The target is a transcriptional regulator from Herbaspirillum.

Target sequence: MRKKSEERRQAIIDVAAELFNEIGFDRASMAEISARLGGSKATLYNYFSSKEEIFLAVMKQQAGMQFESLFAILAEDSKGPDQARATLKLFANKYLHLVLSPEVIAVRRLLYYNAERSELGCMYYENGPRRGWLAIADFMKRAMEKGIFREADPWLAGIQFRVLIEAEWAEGRILNVITSLPPAKVKESVERALDAFYRIYAAGPA

Starting minibinder sequence: MFRHLLEQVLVTLVVEDDIDSEEELERRVERMDPEEARRRLEEARKEFGGAFAKMDAEEVREELKAAAREVHREAQ

Predicted complex (target, then binder):
Amino acid sequence: MRKKSEERRQAIIDVAAELFNEIGFDRASMAEISARLGGSKATLYNYFSSKEEIFLAVMKQQAGMQFESLFAILAEDSKGPDQARATLKLFANKYLHLVLSPEVIAVRRLLYYNAERSELGCMYYENGPRRGWLAIADFMKRAMEKGIFREADPWLAGIQFRVLIEAEWAEGRILNVITSLPPAKVKESVERALDAFYRIYAAGPA
Amino acid sequence: MFRHLLEQVLVTLVVEDDIDSEEELERRVERMDPEEARRRLEEARKEFGGAFAKMDAEEVREELKAAAREVHREAQ
Repeated sequence: MRKKSEERRQAIIDVAAELFNEIGFDRASMAEISARLGGSKATLYNYFSSKEEIFLAVMKQQAGMQFESLFAILAEDSKGPDQARATLKLFANKYLHLVLSPEVIAVRRLLYYNAERSELGCMYYENGPRRGWLAIADFMKRAMEKGIFREADPWLAGIQFRVLIEAEWAEGRILNVITSLPPAKVKESVERALDAFYRIYAAGPA
Repeated sequence: MFRHLLEQVLVTLVVEDDIDSEEELERRVERMDPEEARRRLEEARKEFGGAFAKMDAEEVREELKAAAREVHREAQ
């Protein structure tokens, strides 16, 4: 029973992923998902209370390995400020293309729209962003311990780093004013963000 | 999923080769031989996962060139 229940849940996620890709999240409905699956809406509601919950499950499945690979970049210790900068540059470029991708932006828009009416924001935060922000904070802590960055609150430094690298892109992506992420332009923006971050956090001479 | 892998290859090239424009990125991809393109896509696949139809090196290079042209066009 537990195995069949998990197989059914997975089938719902797979079918929904196909449907969302074909016609978009807004046009998809619980009825259309159930029709594609070959079952009833009542069956879907045994596993998910809304298409929003199904969408988050799809995104968690599709993005999980990508985020794991991304944060693995930050796992190695830096030997000095130039290596730390190179690591952060690689991370930031890959991070922006992932978190501002059409799929992830769709999730972020959904969460903002439903923030007062749903617990989806809390679910999303605890299952993704919080872990990622802790990974960035851990990198900052290790860099401070090595004297690469000045001693400060690693959590705050991680937040400030994240905000700086997103600054030129995030709001425009959410509002759909920015519709593409040209890799060379993103690289330039990351350099500006790193320049600013290092002015705040680079350790002094000595 | 496949489009995401192509984008990851392009982002990696931009960082590794210190590419300063989408035009330069397109030229970099156009001079890439098919075996390099296949190796880079397979490296991205190993890092980020995904299932897609097996493609030979020439097909991979053509897809990567199309992706580079698209990002260049979109940047204009």

All structures and binding outcomes here are computer predictions, not measurements.

With F2M/H4S/E22Q, does the binder become less sticky toward the target?

Prediction: Yes, far less sticky, so the starting design remains the incumbent, or best so far. In binder helix 2, E22 rests on target P182, P183 and A184 and hydrogen-bonds to the backbone of A184 and K185, whereas Q22 only grazes A184. In helix 1, the smaller S4 loses target Q66, and position 2 makes no lasting contact either way. Binder T12 gains a bond to target K94, but E74 and A75 let go of target S180 and K185.

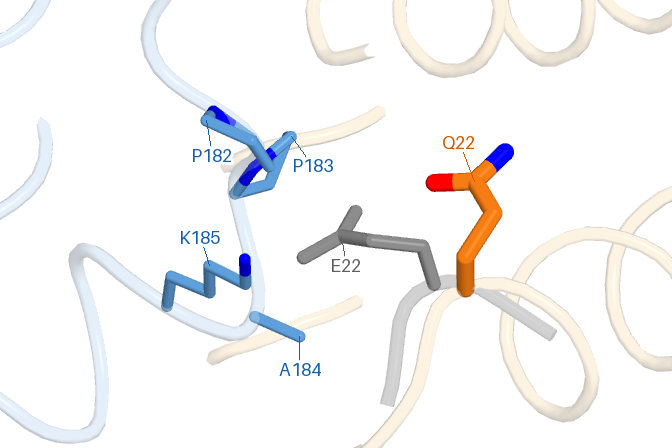
E22Q beside target P182 to K185, with the old side chain gray, the new one orange and target residues blue. The close-ups each come from a single predicted structure, whose polar contacts are dashed; the text goes by what most predictions agree on, which may be fewer bonds.

Does V14A/E47Q/A75G improve the fit with the target?

Prediction: No, binding worsens. In helix 1, A14 keeps target P183 but no longer reaches K187. In helix 3, Q47 trades a salt bridge with target K94 for a plain hydrogen bond, while G75 in helix 4 has no side chain to lay against target P182. Together these losses may outweigh a new bond from binder T12 to K94.

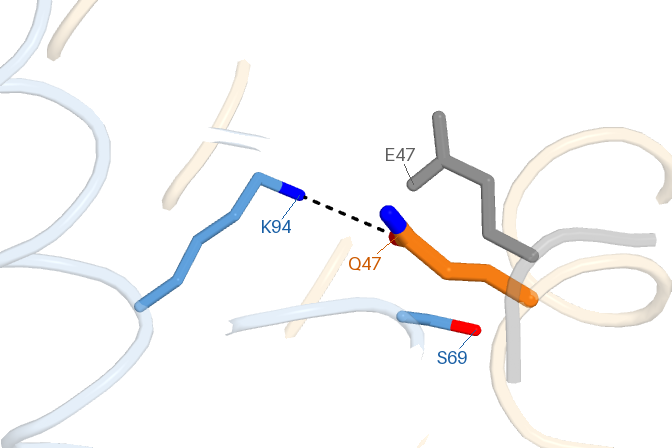
E47Q with target S69 and K94.

What is the impact of E22Q/R40T on binding strength?

Prediction: It falls sharply, and the complex cannot be modelled with confidence. Binder R40, in helix 3, has no stable target contact to lose. That casts suspicion on the loss of E22's charge near the target backbone, though an indirect effect of T40 is possible.

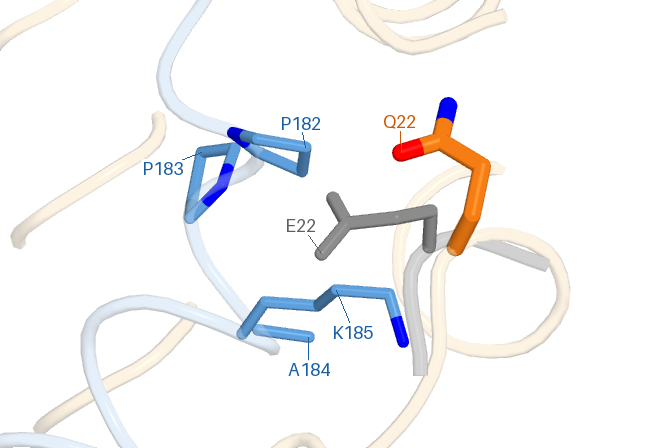
E22Q against target P182 to K185.

Is L10W/V14Q/A75Q expected to increase affinity?

Prediction: No, a large decrease is expected, with no reliable bound arrangement. In the incumbent, L10 of helix 1 brushes target P183, V14 lies against P183 and K187, and A75 against P182. Larger side chains, some of them polar, may fit poorly around these prolines.

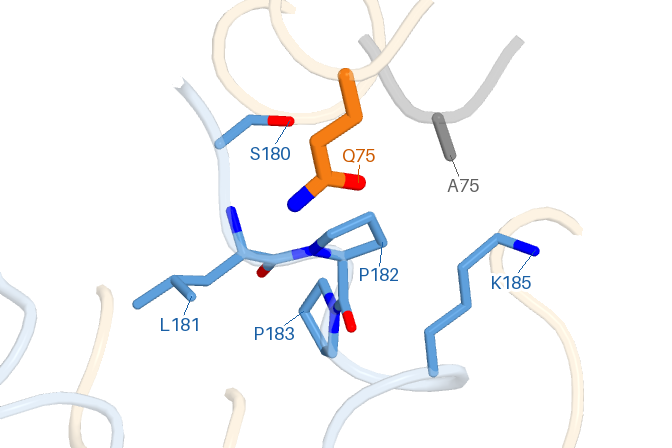
A75Q near target S180, L181, P182, P183 and K185.

Could you tell me whether E22Q/H72N loses or gains affinity relative to the incumbent?

Prediction: It loses a great deal, and the binder's placement is uncertain. H72, in binder helix 4, has no lasting hold on the target, so E22Q is again the only edit at an established contact.

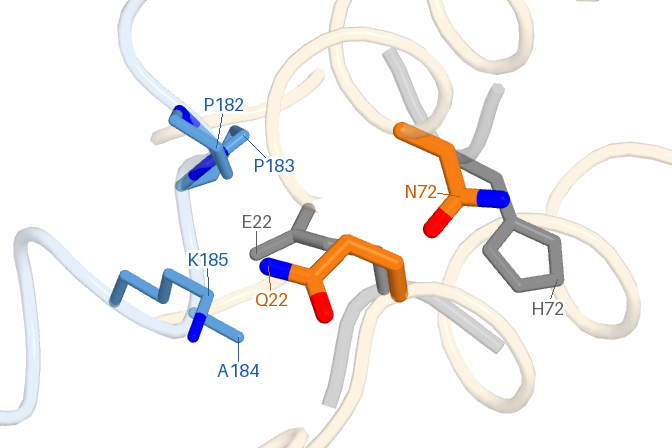
E22Q and H72N, with target P182 to K185.

Does E22Q/E63R make the binder less sticky?

Prediction: Yes, much less, again without a trustworthy structure. E63R reverses a charge in helix 4 at a position with no steady target contact. On the evidence so far, the starting design seems to lean on E22, although E22Q always comes with other edits.

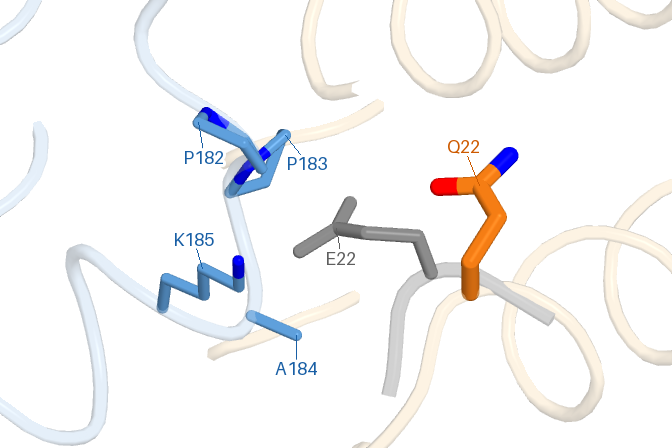
E22Q alongside target P182 to K185.

Does E22D/E47M/E74D improve complementarity at the interface?

Prediction: No, binding worsens. The shorter D22 keeps the charge and the bond to target A184, but misses P183 and K185. M47 nestles against target S69 and I73 yet cannot form a salt bridge with K94, and D74 in helix 4 still meets target S180. New bonds from binder Q8 and T12 to K94 apparently do not compensate.

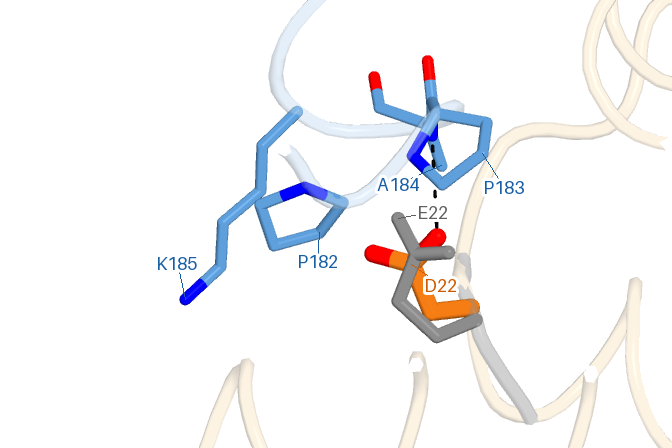
E22D with target P182 to K185.

How does H4S/E22Q/V60F affect binding strength?

Prediction: It increases, and this mutant becomes the incumbent. S4 exchanges target Q66 for a hydrogen bond to E103. Binder M1 also settles on E103, and L5 takes over Q66. Q22 holds target P182 and the A184 backbone, while binder E74 and A75 lose their links to S180 and K185.

Better anchoring at the binder's N-terminus may explain the gain, and E22 is evidently dispensable here. The first mutant also carries H4S/E22Q, with F2M in place of V60F. F60, in helix 4, makes no steady target contact, so the contacts do not show why the two mutants differ.

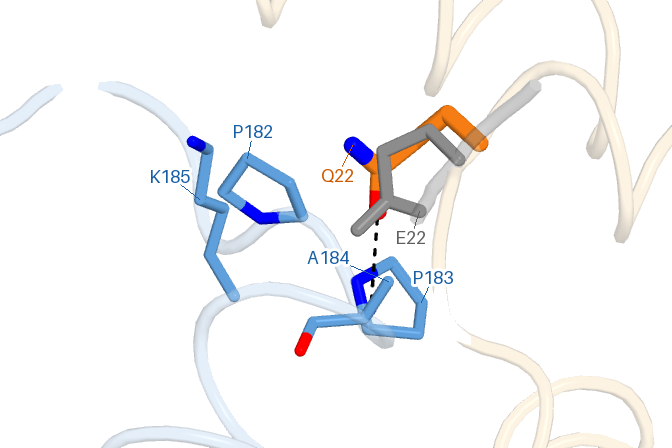
E22Q next to target P182 to K185.

Should M1N/F48L raise affinity for the target?

Prediction: No, a large drop is expected. At the N-terminus, N1 keeps the backbone bond to target E103 but loses methionine's packing against Q62 and E103. In helix 3, L48 only skims target M65 and Q66, where the broad F48 ring rests on Q66. Binder Q22 also loses its hold on P182 and A184, and E47 a bond to S69, suggesting a wider loosening.

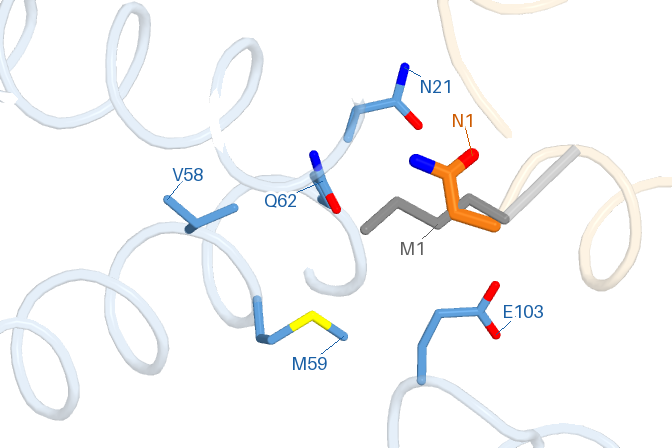
M1N among target N21, V58, M59, Q62 and E103.

Does F2M/E63R lose or gain affinity against the incumbent?

Prediction: It gains, and both edits are carried forward in the new incumbent. Neither position holds the target before or after, so the effect is probably indirect. Binder E7 now packs against and hydrogen-bonds to target H97, and E47 bonds to S69 through its backbone instead of its side chain. Each edit also appears in an earlier losing mutant, so context seems to matter.

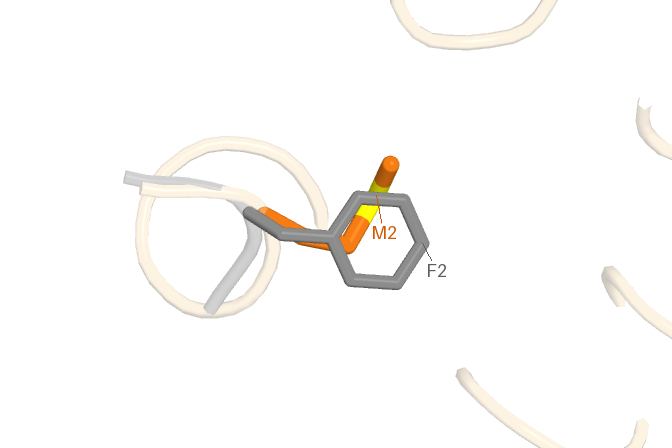
F2M, with no target residue close enough to draw.

With I19W/E74D, is the binder less sticky?

Prediction: Yes, far less. I19, in the loop after helix 1, makes a backbone hydrogen bond to target K187, while W19 hardly meets that residue. The bulky ring may shift the loop out of position. D74 sits closer against target S180 than E74 does, without rescuing the mutant.

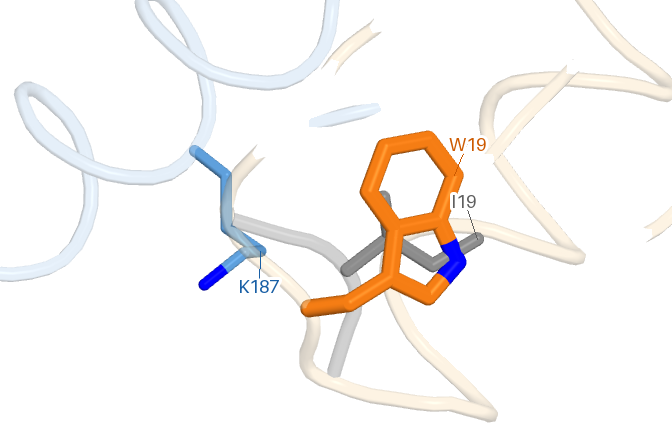
I19W beside target K187.

Does Q8R/S21A make for a better match with the target?

Prediction: No, binding is much worse. Q8, in helix 1, packs on target K94 and bonds to both its side chain and its backbone. R8 turns instead to target Q66, H97 and L98, perhaps repelled by the lysine's like charge. Binder L5 loses Q66 and E7 loses H97. Loop position 21 just brushes target A184 either way.

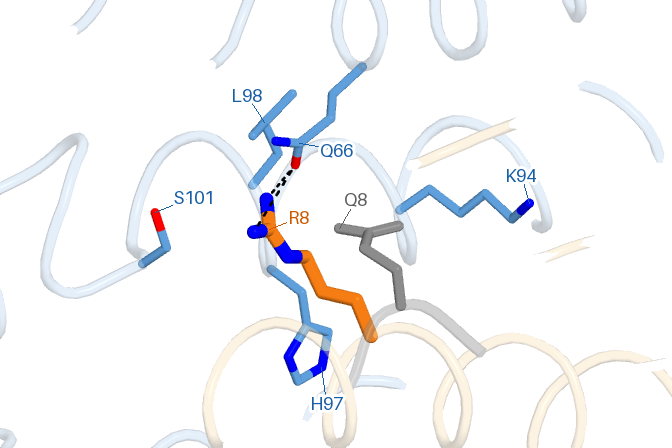
Q8R among target Q66, K94, H97, L98 and S101.

What does Q22H/E47F do to binding strength?

Prediction: It decreases. H22 reproduces glutamine's contacts with target P182 and A184. F47 still lies against target S69, but loses the backbone bond to it and the salt bridge with K94. Position 47 is therefore the likelier cause.

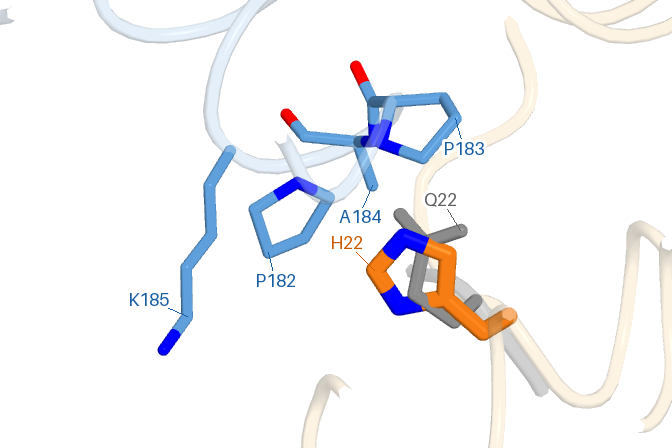
Q22H with target P182 to K185.

Is M1W/S21G/E47D expected to increase affinity?

Prediction: No, a steep decrease is expected. W1 keeps target E103 and adds Q62 and A63, while G21 remains marginal at target A184. D47 bonds to target S69 but loses the K94 salt bridge, suggesting that glutamate's length matters as well as its charge. Binder E7 also stops packing on H97, and glycine may make the loop floppier.

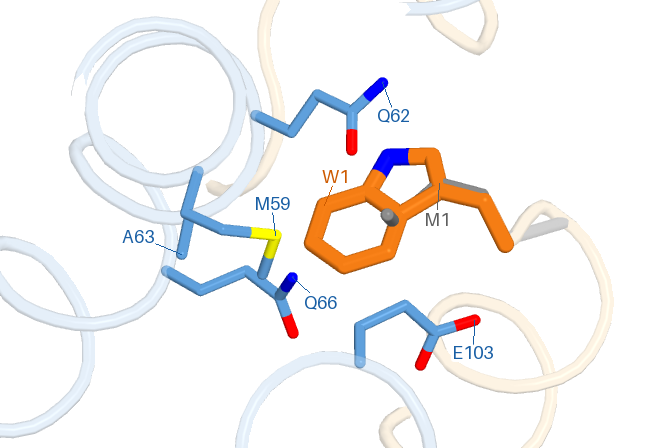
M1W near target M59, Q62, A63, Q66 and E103.

Could you say whether I19V/Q22E/F48Q loses or gains affinity?

Prediction: Neither, to any clear degree, and the incumbent stays. V19, branched and compact like isoleucine, preserves the backbone bond to target K187. E22 restores the bond to the target's K185 backbone, while Q48 largely loses Q66. A gain and a loss may cancel, or each may be minor.

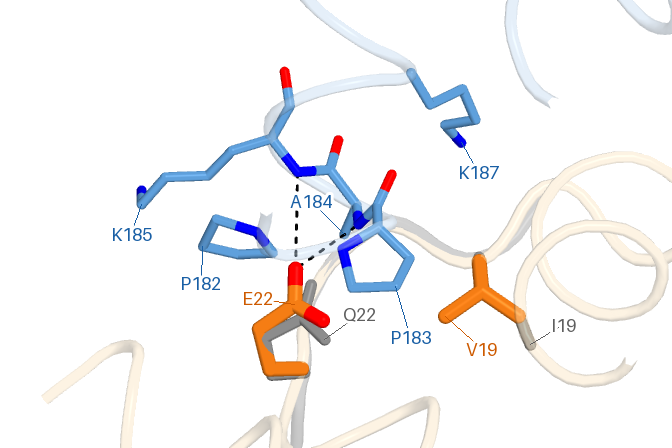
Q22E and I19V, with target P182 to K185 and K187.

Does M1L/Q8L/V11F leave the binder less sticky?

Prediction: Yes, far less, and no dependable complex emerges. V11, in helix 1, is enclosed by target N93, K94, H97 and P183, where phenylalanine may be too large. Leucine cannot make Q8's side-chain hydrogen bonds at target K94, and M1L alters the residue lying on target E103. The blame cannot be apportioned.

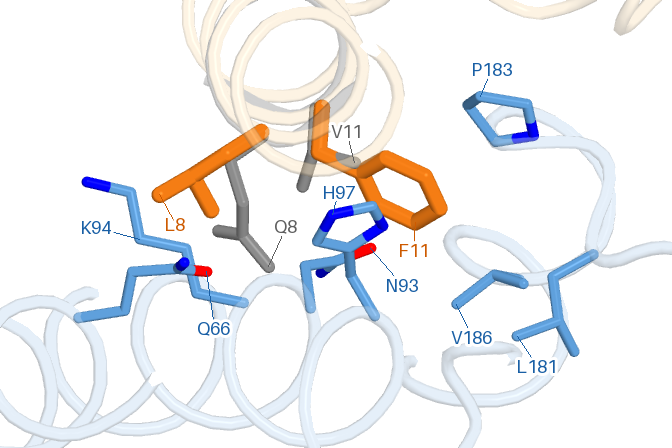
V11F and Q8L among target Q66, N93, K94, H97, L181, P183 and V186.

Does E7D/E74K improve complementarity with the target?

Prediction: No, binding worsens. D7, in helix 1, loses target H97, probably because it is too short. K74 gains packing on target S180, but binder M1 no longer packs on E103, and E47's bond to S69 moves from its backbone to its side chain.

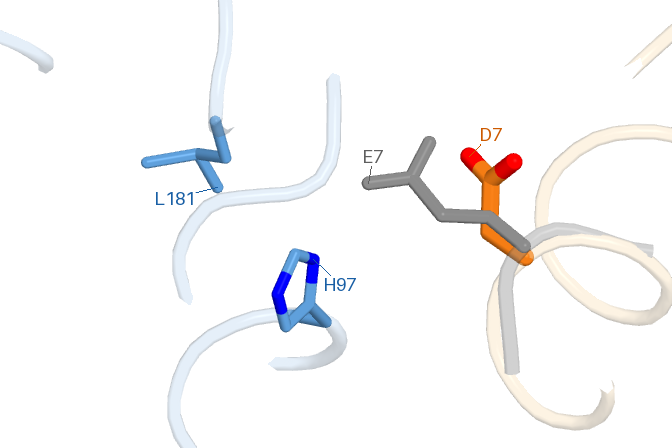
E7D with target H97 and L181.

What effect does T12A/Q22R have on binding strength?

Prediction: It decreases greatly. A12, in helix 1, lacks the hydroxyl that bonds to target K94 and merely grazes L90. R22 leaves target P182 and A184. Those residues lead into the start of a target helix, where exposed backbone NH groups tend to suit hydrogen-bond acceptors better than a positive charge. Binder M1, Q8 and V11 also lose contacts with target E103, K94 and P183, respectively.

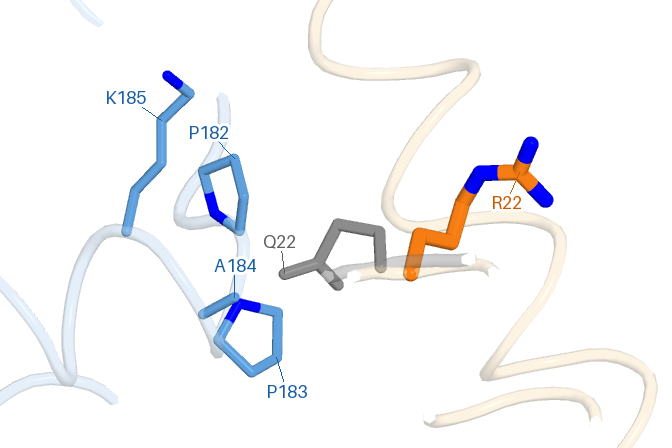
Q22R near target P182 to K185.

Which design comes out best overall?

Prediction: The incumbent, carrying F2M/H4S/E22Q/V60F/E63R, has a confidently modelled interface and is expected to bind far better than the starting design.

Final sequence: MMRSLLEQVLVTLVVEDDIDSQEELERRVERMDPEEARRRLEEARKEFGGAFAKMDAEEFRERLKAAAREVHREAQ

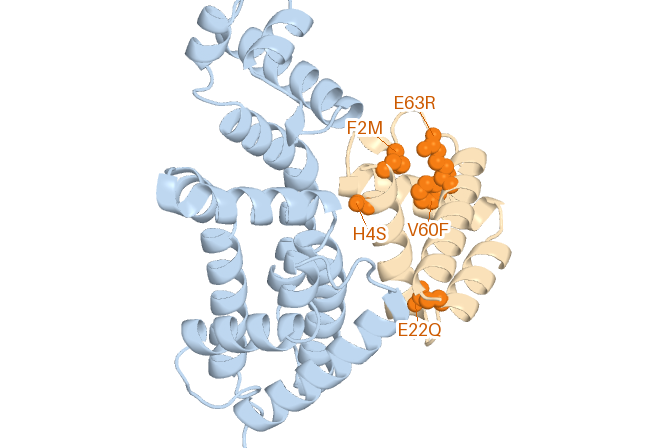
The final complex, with the target pale blue, the binder pale orange and side chains that differ from the start as orange spheres.

What does this target want from a binder?

The predictions favor a first helix with compact hydrophobic side chains: V11, V14 and V15 against the target patch formed by K89, L90, N93, K94, H97, P183 and K187. Binder L25, V71 and A75 add nonpolar cover for target P182 and P183. Polar partners surround this center, with binder Q8, T12 and the long, acidic E47 on target K94, E7 on H97, D18 on K89 and K187, and D20 on K187. At the N-terminus, M1 and S4 hold target E103, while L5 joins F48 on Q66.

They also favor a hydrogen-bond acceptor such as glutamine or glutamate at binder position 22, facing the target's A184 backbone, and isoleucine or valine at 19. They disfavor bulky rings at 10, 11 and 19, arginine at 8 or 22, shorter acids at 7 or 47, and giving up the K94 salt bridge. Because every mutant combines edits, these preferences are inferences, and positions without target contacts, such as 2, 60 and 63, may matter too.